# Antibody Fv design against a LuxR-type helix-turn-helix domain

The target, an HTH luxR-type domain-containing protein from Actinomycetes: MAAADTPRRDPQVSGLTQRERGVIRLVALGRSNAEIAGELLLGRATVKTHVSRVLTKLKLRDRTQLAAFAHRNGLV

The starting Fv: VH: QVQLVQSGAEVKKPGASVKVSCKASGYTNIALVVHWVRQAPGQGLEYMGWIIRLFGDTNYAQKFQGRVTMTRDTSISTVYMEVRRLRSDDTAVYYCATFSPDNFVWGQGTLVTVSS VL: DIVMTQSPSSLSASVGDRVTITCRASQNVGESVHWYQHEPGKAPKLLIYATDELNGGVTSRFSGSGSGTDFTLTISTLQPEDFATYYCLQSHSDSQTFGGGTKVDIK

The two are predicted to dock like this:
């Protein structure tokens, strides 16, 4: 859980786990699911699941919106 | 391409803390996540956690939650791993590792000896 | 924590043998299992990640398989440089764990 009352960020960011935030940052940096899997020592299916969960939590449709969300919220 | 160089061996007393550094050099702009693993004498490998070097996000294995802190200094491409309240069973070689394109690169290891 | 039970804990084999090492997870870990080779005095080396993905620069003599709770590392034709200890790692949970290791010795 990120500390509450951090700098200007969408409140939904505080509801993300640390692994989910890491995945978002790597997505925003343009990493593929295969690259994220390698970097975080996850299976590709696990990465897909994490990306899907993050999209659902943030009510975003796709990776393009997720990358834009990350940039808007200073996550990268 | 990417190289990881760790700080030197340390001898500590029970109850103290140790902070091991891991400096990335070479083509470092792609070595994003740094993992920490240790091996006690005569034991297998034990996963400790990871830090995203550029952002400071961390994830700790449950055994180490509350005793381990990972930090970084992006200006010198270095991450740190600190173990507090050391016990004799924390004696181990501590390794950092990072994913570099198509490979994992490991530091040379840092022996930490905890003895009275 | 998820327990990773490796078997066998050790084995003796000759150059040219096919070697199979297994790892069983105490709960479903999907495909998030990785295999490491470790020689005393050296840093561990990643061989296989995500169950069956060969890491860059690793010889194709190594292969991985499995899913869920049962995972296998195979060395198709054992070479002199393959005598080492092998570890599986699960990364499904936030608290990643290694197996106990399998030492492969020369017969």
């Amino acid at each position: 859980m990120a500390a509450a009352d951090t700098p200007r960020r969408d409140p939904q960011v505080s509801g993300l786990t640390q692994r989910e935030r890491g995945v978002i940052r790597l997505v925003a940096l343009g990493r593929s699911n295969a690259e994220i899997a390698g970097e975080l020592l996850l299976g590709r299916a696990t990465v897909k699941t994490h990306v899907s969960r993050v999209l659902t939590k943030l009510k975003l449709r796709d990776r393009t919106q997720l990358a834009a969300f990350a940039h808007r919220n200073g996550l990268v | 391409q990417v190289q990881l160089v760790q700080s030197g061996a340390e001898v500590k007393k029970p109850g103290a803390s140790v902070k091991v550094s891991c400096k990335a050099s070479g083509y470092t702009n792609i070595a994003l996540v740094v993992h920490w693993v240790r091996q006690a004498p005569g034991q297998g490998l034990e996963y400790m956690g990871w830090i995203i070097r550029l952002f400071g996000d961390t994830n700790y294995a449950q055994k180490f939650q509350g005793r381990v802190t990972m930090t970084r200094d992006t200006s010198i491409s270095t991450v740190y791993m600190e173990v507090r309240r050391l016990r004799s069973d924390d004696t181990a070689v501590y390794y950092c590792a990072t994913f570099s394109p198509d490979n994992f690169v490991w530091g040379q290891g840092t022996l930490v000896t905890v003895s009275s | 924590d998820i327990v990773m039970t490796q078997s066998p804990s050790s084995l003796s084999a000759s150059v040219g043998d096919r070697v199979t090492i297994t790892c069983r997870a105490s709960q479903n870990v999907g495909e998030s299992v990785h295999w490491y080779q470790h020689e005393p005095g050296k840093a561990p080396k990643l061989l296989i990640y995500a169950t069956d993905e060969l890491n860059g620069g690793v010889t194709s003599r190594f292969s991985g398989s499995g899913s869920g709770t049962d995972f296998t590392l195979t060395i198709s034709t054992l070479q002199p440089e393959d005598f080492a200890t092998y570890y599986c790692l699960q990364s499904h949970s936030d608290s990643q764990t290694f197996g106990g290791g399998t030492k492969v010795d020369i017969k």

The site spanned several target helices and the Leu41–Gly43 loop. The heavy chain lay against target Arg25, Leu29 and Glu39, the light chain reached Arg19, Arg44 and Thr46, and both met at Leu41. Numbering is sequential along each antibody chain.

All structures and binding outcomes here were computed, not measured. Each trial was compared with the parent, the best design up to that point, and substitutions were carried forward only where stated.

## Trial 1: light-chain S93A

Light-chain Ser93, in CDR-L3, hydrogen-bonded to target Arg19 through its backbone. With alanine, predicted binding was about the same. The bond persisted, suggesting that the hydroxyl was dispensable.

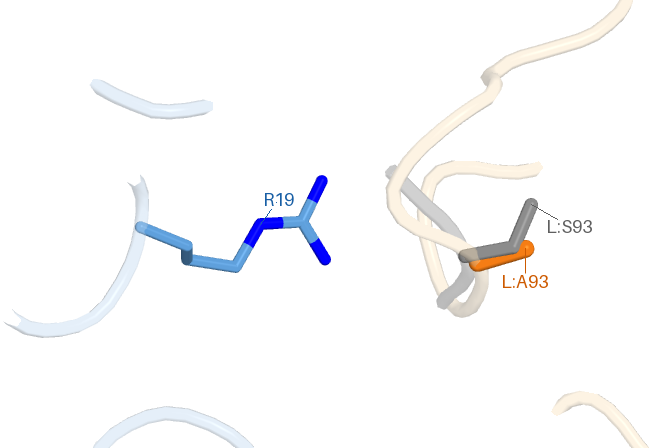
Light-chain S93A beside target Arg19, with the old side chain gray, the new one orange and target residues blue. Only one of the repeated predictions is pictured each time, with dashes for its possible hydrogen bonds; the text follows the consensus of the predictions, so the two can differ.

## Trial 2: heavy-chain F55D

Heavy-chain Phe55, in CDR-H2, rested against target Arg25, Leu29 and Val76. The aspartate variant was predicted to bind worse. It had no reliable pose, but a small carboxylate probably could not replace a ring covering this largely nonpolar patch.

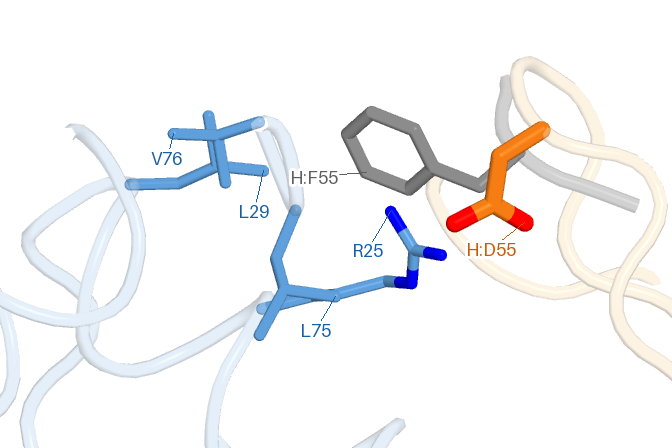
Heavy-chain F55D laid onto the parent's pose, with target Arg25, Leu29 and Val76.

## Trial 3: light-chain Q96Y

Light-chain Gln96, in CDR-L3, only grazed target Arg19, Leu40 and Leu41. Tyrosine was computed to be favorable and was carried forward. It packed against Leu41 and hydrogen-bonded to the Leu40 backbone, although heavy-chain Leu32 loosened from target Leu26. A hydroxyl-tipped ring likely suited a spot offering both leucine side chains and exposed backbone.

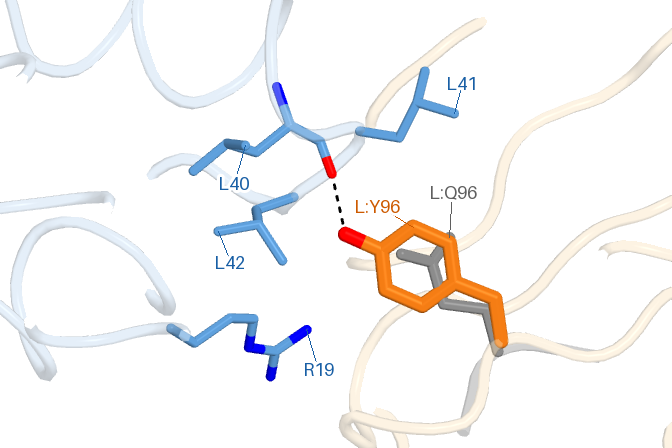
Light-chain Q96Y with target Arg19, Leu40, Leu41 and Leu42.

## Trial 4: heavy-chain H35F + F55Q + D57Q + F99I

Heavy-chain His35 bonded to the target Glu39 backbone and contacted Leu40 and Leu41. Phe55 covered its patch, Asp57 formed a salt bridge with target Arg25, and Phe99 lay on Gly38 and Glu39. The variant was far less likely to bind, by the model. No dependable pose emerged, and any of these disturbed contacts could have mattered.

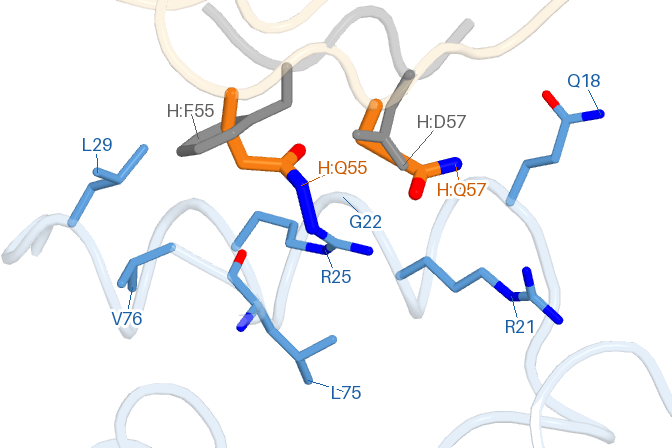
Heavy-chain F55Q + D57Q with target Arg25, Leu29 and Val76.

## Trial 5: heavy-chain L32M + I52D, light-chain D94G + Y96E

Heavy-chain Leu32 skimmed the target, and Ile52 sat against target Gly22. Light-chain Asp94 paired with target Arg19, while Tyr96 engaged Leu40 and Leu41. Predicted binding was far worse. The pose was uncertain, but losing a salt bridge and putting acids at two packing positions were plausible causes.

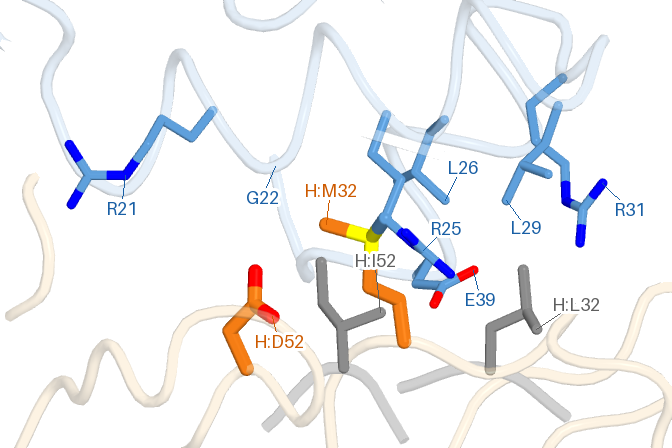
Heavy-chain L32M + I52D with target Gly22, Leu26 and Leu29.

## Trial 6: light-chain E53L

Light-chain Glu53, in CDR-L2, had no stable target contact in this parent. Leucine was computed to be roughly neutral. It lay against target Arg44, a gain perhaps offset by light-chain Ser91 no longer packing against Leu41.

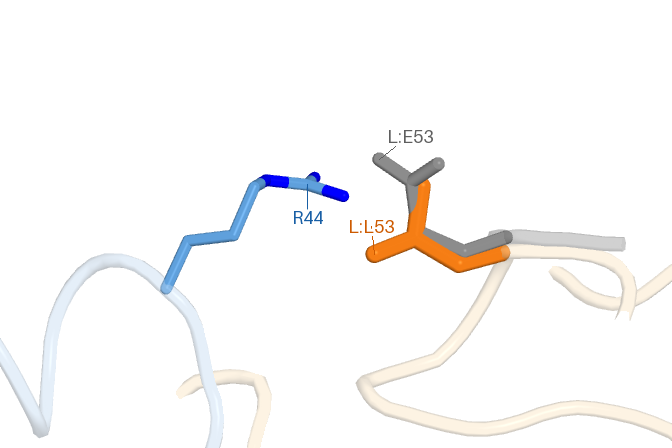
Light-chain E53L beside target Arg44.

## Trial 7: heavy-chain L32E + R53F + F55Y, light-chain S93T

Heavy-chain Leu32 and Arg53 made little steady contact, whereas Phe55 touched target Arg25, Leu29 and Val76. Light-chain Ser93 bonded to target Arg19. The combination was predicted to bind worse. Without a trustworthy pose, the cause remained unclear.

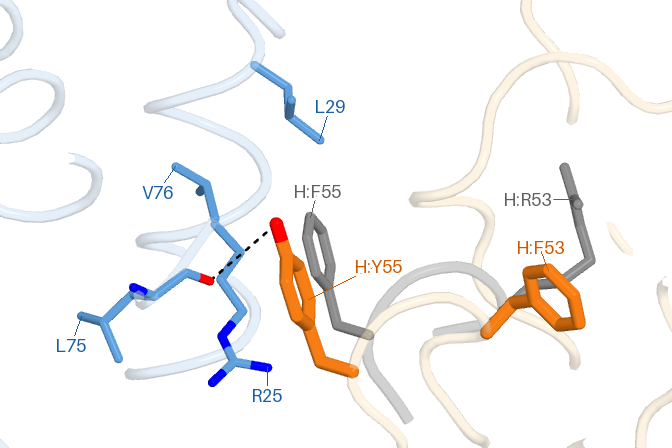
Heavy-chain R53F + F55Y with target Arg25, Leu29 and Val76.

## Trial 8: heavy-chain N29S

Heavy-chain Asn29, in CDR-H1, only brushed target Arg31. The serine variant was more likely to bind, by the model, and became the parent. Serine was just as peripheral, but heavy-chain Ile52 and Leu54 now reached target Leu26 and Leu29, respectively, while light-chain Ser91 and Tyr96 eased off Leu41. The benefit was probably indirect.

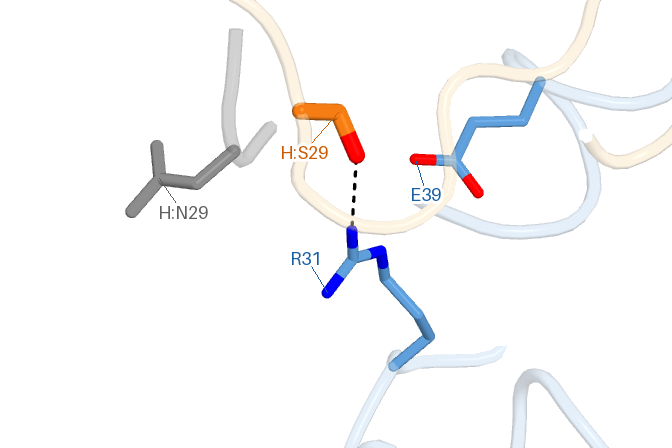
Heavy-chain N29S with target Arg31 and Glu39.

## Trial 9: heavy-chain L54E + F55Y, light-chain S32A + A50K

Heavy-chain Leu54 and Phe55 both contacted target Leu29. Light-chain Ser32 hydrogen-bonded to target Thr46 and the Gly43 backbone, and Ala50 lay near Leu42 and Gly43. The set was computed to be strongly unfavorable. It gave no reliable pose; removing the serine hydroxyl or placing charges beside leucines may have contributed.

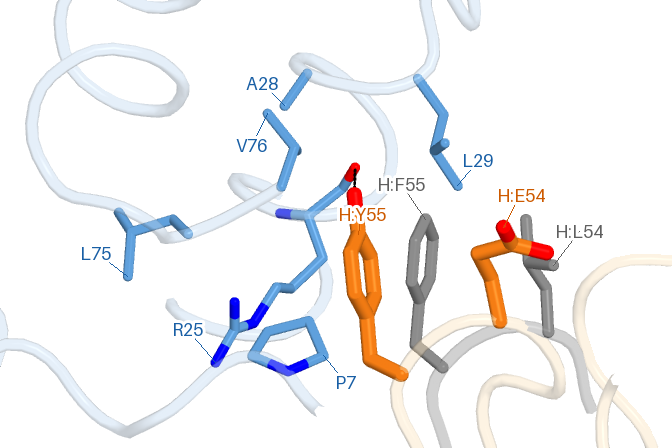
Heavy-chain L54E + F55Y with target Arg25, Leu29 and Val76.

## Trial 10: heavy-chain F55Y

Heavy-chain Phe55 still covered target Arg25, Leu29 and Val76. With tyrosine alone, the design was predicted to bind worse. The ring kept those partners, but heavy-chain Ile52 lost target Leu26. The added hydroxyl may have fitted poorly with these particular CDR-H2 neighbors.

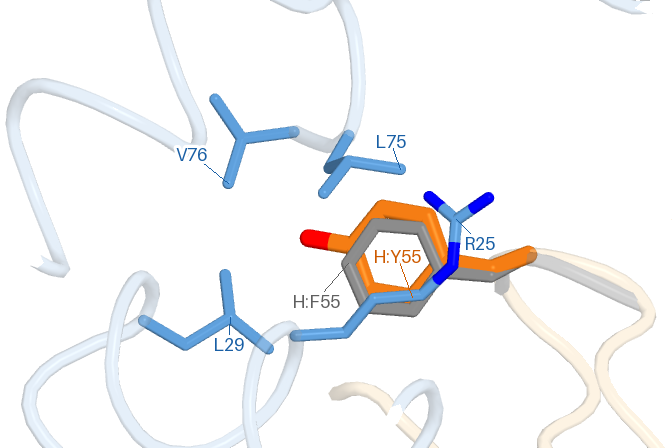
Heavy-chain F55Y with target Arg25, Leu29 and Val76.

## Trial 11: heavy-chain S29Q + H35F, light-chain E31D + S91I

Heavy-chain Ser29 grazed target Arg31, and His35 bonded to the Glu39 backbone. Light-chain Glu31 bonded to the backbone of target Arg44 and Ala45, and Ser91 to Arg19 and Leu41. The model rated this variant far less likely to bind. Its pose was unresolved, but phenylalanine and isoleucine might have crowded the Leu41 region while removing side-chain hydrogen bonds.

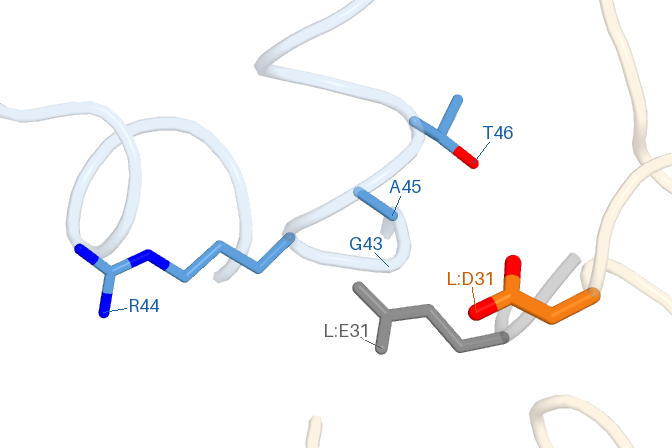
Light-chain E31D with target Gly43, Arg44, Ala45 and Thr46.

## Trial 12: heavy-chain H35P + W50I + F55H, light-chain S93N

Heavy-chain His35 and Trp50 both contacted target Leu40, and Phe55 occupied the Leu29 patch. Trp50 and light-chain Ser93 also touched target Arg19. Binding was predicted to be much worse. No convincing pose formed, possibly because proline distorted a strand or isoleucine left Leu40 poorly covered.

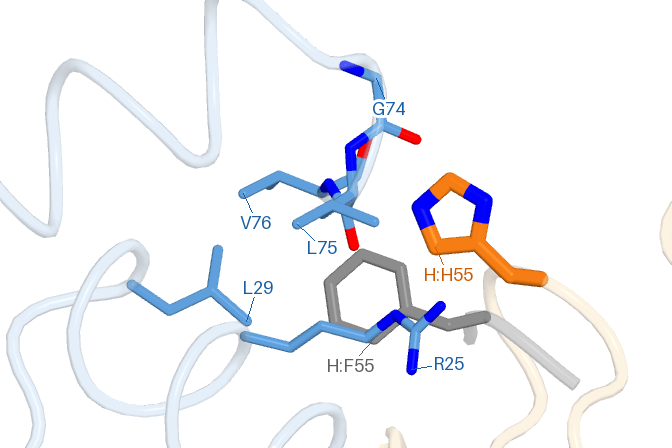
Heavy-chain F55H with target Arg25, Leu29 and Val76.

## Trial 13: heavy-chain V33F + I52V + L54Y, light-chain S32R

Heavy-chain Val33 lay against target Glu39 and Leu40, Ile52 against Gly22 and Leu26, and Leu54 against Leu29. Light-chain Ser32 bonded to target Gly43 and Thr46. These substitutions were computed to be highly unfavorable. The pose was unreliable, though bulky replacements for the closely fitted valine and serine could have clashed.

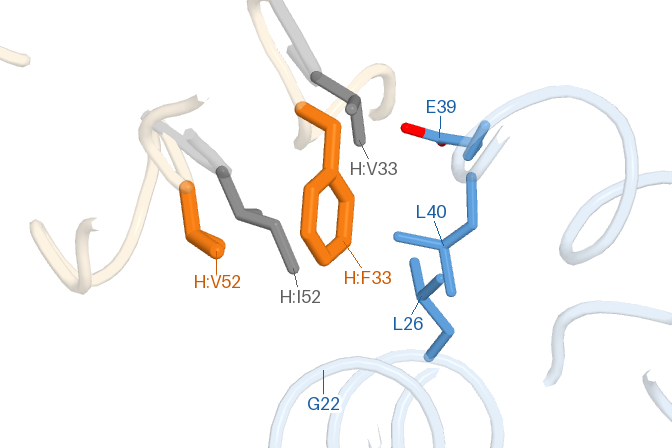
Heavy-chain V33F + I52V with target Gly22, Leu26, Glu39 and Leu40.

## Trial 14: heavy-chain I30R, light-chain E31D + S91G + S93T

Heavy-chain Ile30 hardly touched target Arg31. Light-chain Glu31 bonded to the backbone of target Arg44 and Ala45; Ser91 and Ser93 bonded to Arg19, and Ser91 also to Leu41. The variant was predicted to bind better and became the parent.

Heavy-chain Arg30 formed a salt bridge with target Glu35, despite the like charge of nearby Arg31. Light-chain Asp31 kept its bonds and added packing against Ala45, while Gly91 and Thr93 retained Arg19. Heavy-chain Ser29 and Leu32 gained backbone bonds to target Arg31 and Glu39. These gains may have outweighed losing position 91's bond to Leu41 and CDR-H2 packing at Leu26 and Leu29, but no substitution was isolated.

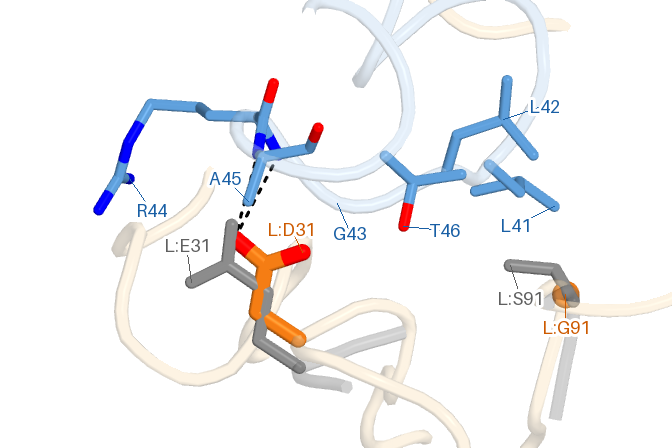
Light-chain E31D + S91G with target Leu41, Gly43, Arg44 and Ala45.

## Trial 15: light-chain E53L

In this parent, light-chain Glu53 formed a salt bridge with target Arg44. Leucine left predicted binding essentially unchanged. It packed against Arg44, while heavy-chain Leu32 lost its bond to Glu39. Contact with the arginine's long side chain apparently served about as well as charge pairing.

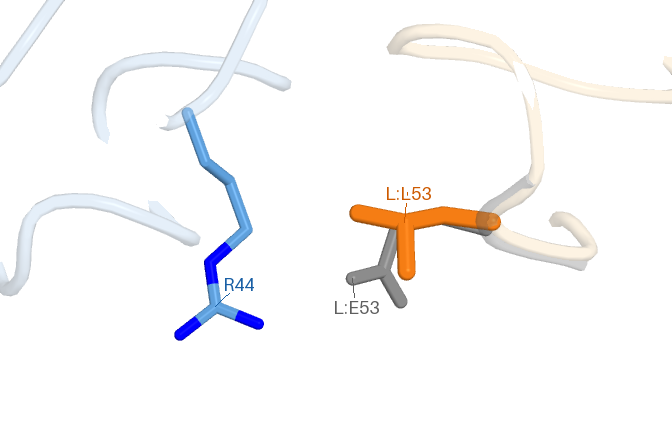
Light-chain E53L beside target Arg44.

## Trial 16: heavy-chain I52M + F55Y, light-chain E53L + H92F

Heavy-chain Ile52 now only skimmed target Gly22, and Phe55 contacted Arg25, Leu29 and Val76. Light-chain Glu53 paired with target Arg44, and the His92 backbone bonded to Arg19. Together the substitutions were computed to be favorable, and they were kept.

Heavy-chain Met52 packed against target Gly22, Arg25 and Leu26, and Tyr55 traded Leu29 for Ala4. Light-chain Leu53 lay against Arg44, and Phe92 kept the backbone bond. Heavy-chain Leu32 lost its Glu39 bond, and Asp57 its packing on Arg25. Since F55Y alone had been unfavorable and E53L neutral, methionine's longer reach was a plausible contributor, though neither it nor H92F was tested alone.

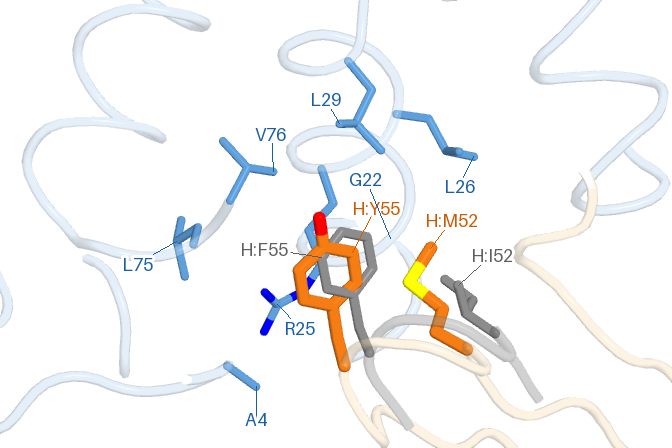
Heavy-chain I52M + F55Y with target Ala4, Gly22, Arg25, Leu26 and Val76.

## The best design

The trial 16 design was the best overall, predicted to bind far better than the start, with a confidently modelled interface. It carried heavy-chain N29S + I30R + I52M + F55Y and light-chain E31D + E53L + S91G + H92F + S93T + Q96Y.

Its sequence: VH: QVQLVQSGAEVKKPGASVKVSCKASGYTSRALVVHWVRQAPGQGLEYMGWIMRLYGDTNYAQKFQGRVTMTRDTSISTVYMEVRRLRSDDTAVYYCATFSPDNFVWGQGTLVTVSS VL: DIVMTQSPSSLSASVGDRVTITCRASQNVGDSVHWYQHEPGKAPKLLIYATDLLNGGVTSRFSGSGSGTDFTLTISTLQPEDFATYYCLQGFTDSYTFGGGTKVDIK

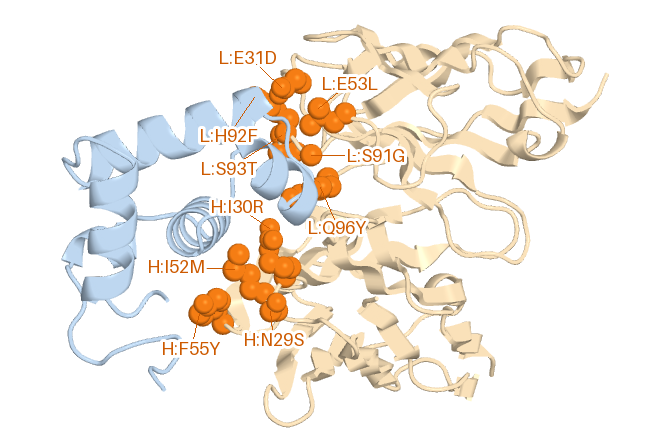
The final complex, with the target pale blue, the binder pale orange and side chains differing from the start as orange spheres.

## What the target wants

The predictions favored enclosing target Leu40 and Leu41 with heavy-chain Val33, His35, Trp50 and Phe104 and light-chain His34 and Tyr96. The histidines and tyrosine combined packing with hydrogen bonds to target backbone. Small polar residues at light-chain 31 and 32 suited target Gly43–Thr46.

Around this core, the favored design paired charges: heavy-chain Asp57 with target Arg25, heavy-chain Arg30 with Glu35, light-chain Asp94 with Arg19, and light-chain Asp52 with Arg44. Light-chain 91–93 held Arg19 through backbone and accepted several side chains, while light-chain 53 took glutamate or leucine. The target's Gly22–Leu29 face suited a long hydrophobic residue at heavy-chain 52 and an aromatic at 55, with tyrosine favored only in combination.

The predictions argued against aspartate at heavy-chain 55. Replacing heavy-chain His35, enlarging heavy-chain Val33 or light-chain Ser32, and adding charge at hydrophobic contacts also looked risky, although that evidence came only from combined substitutions.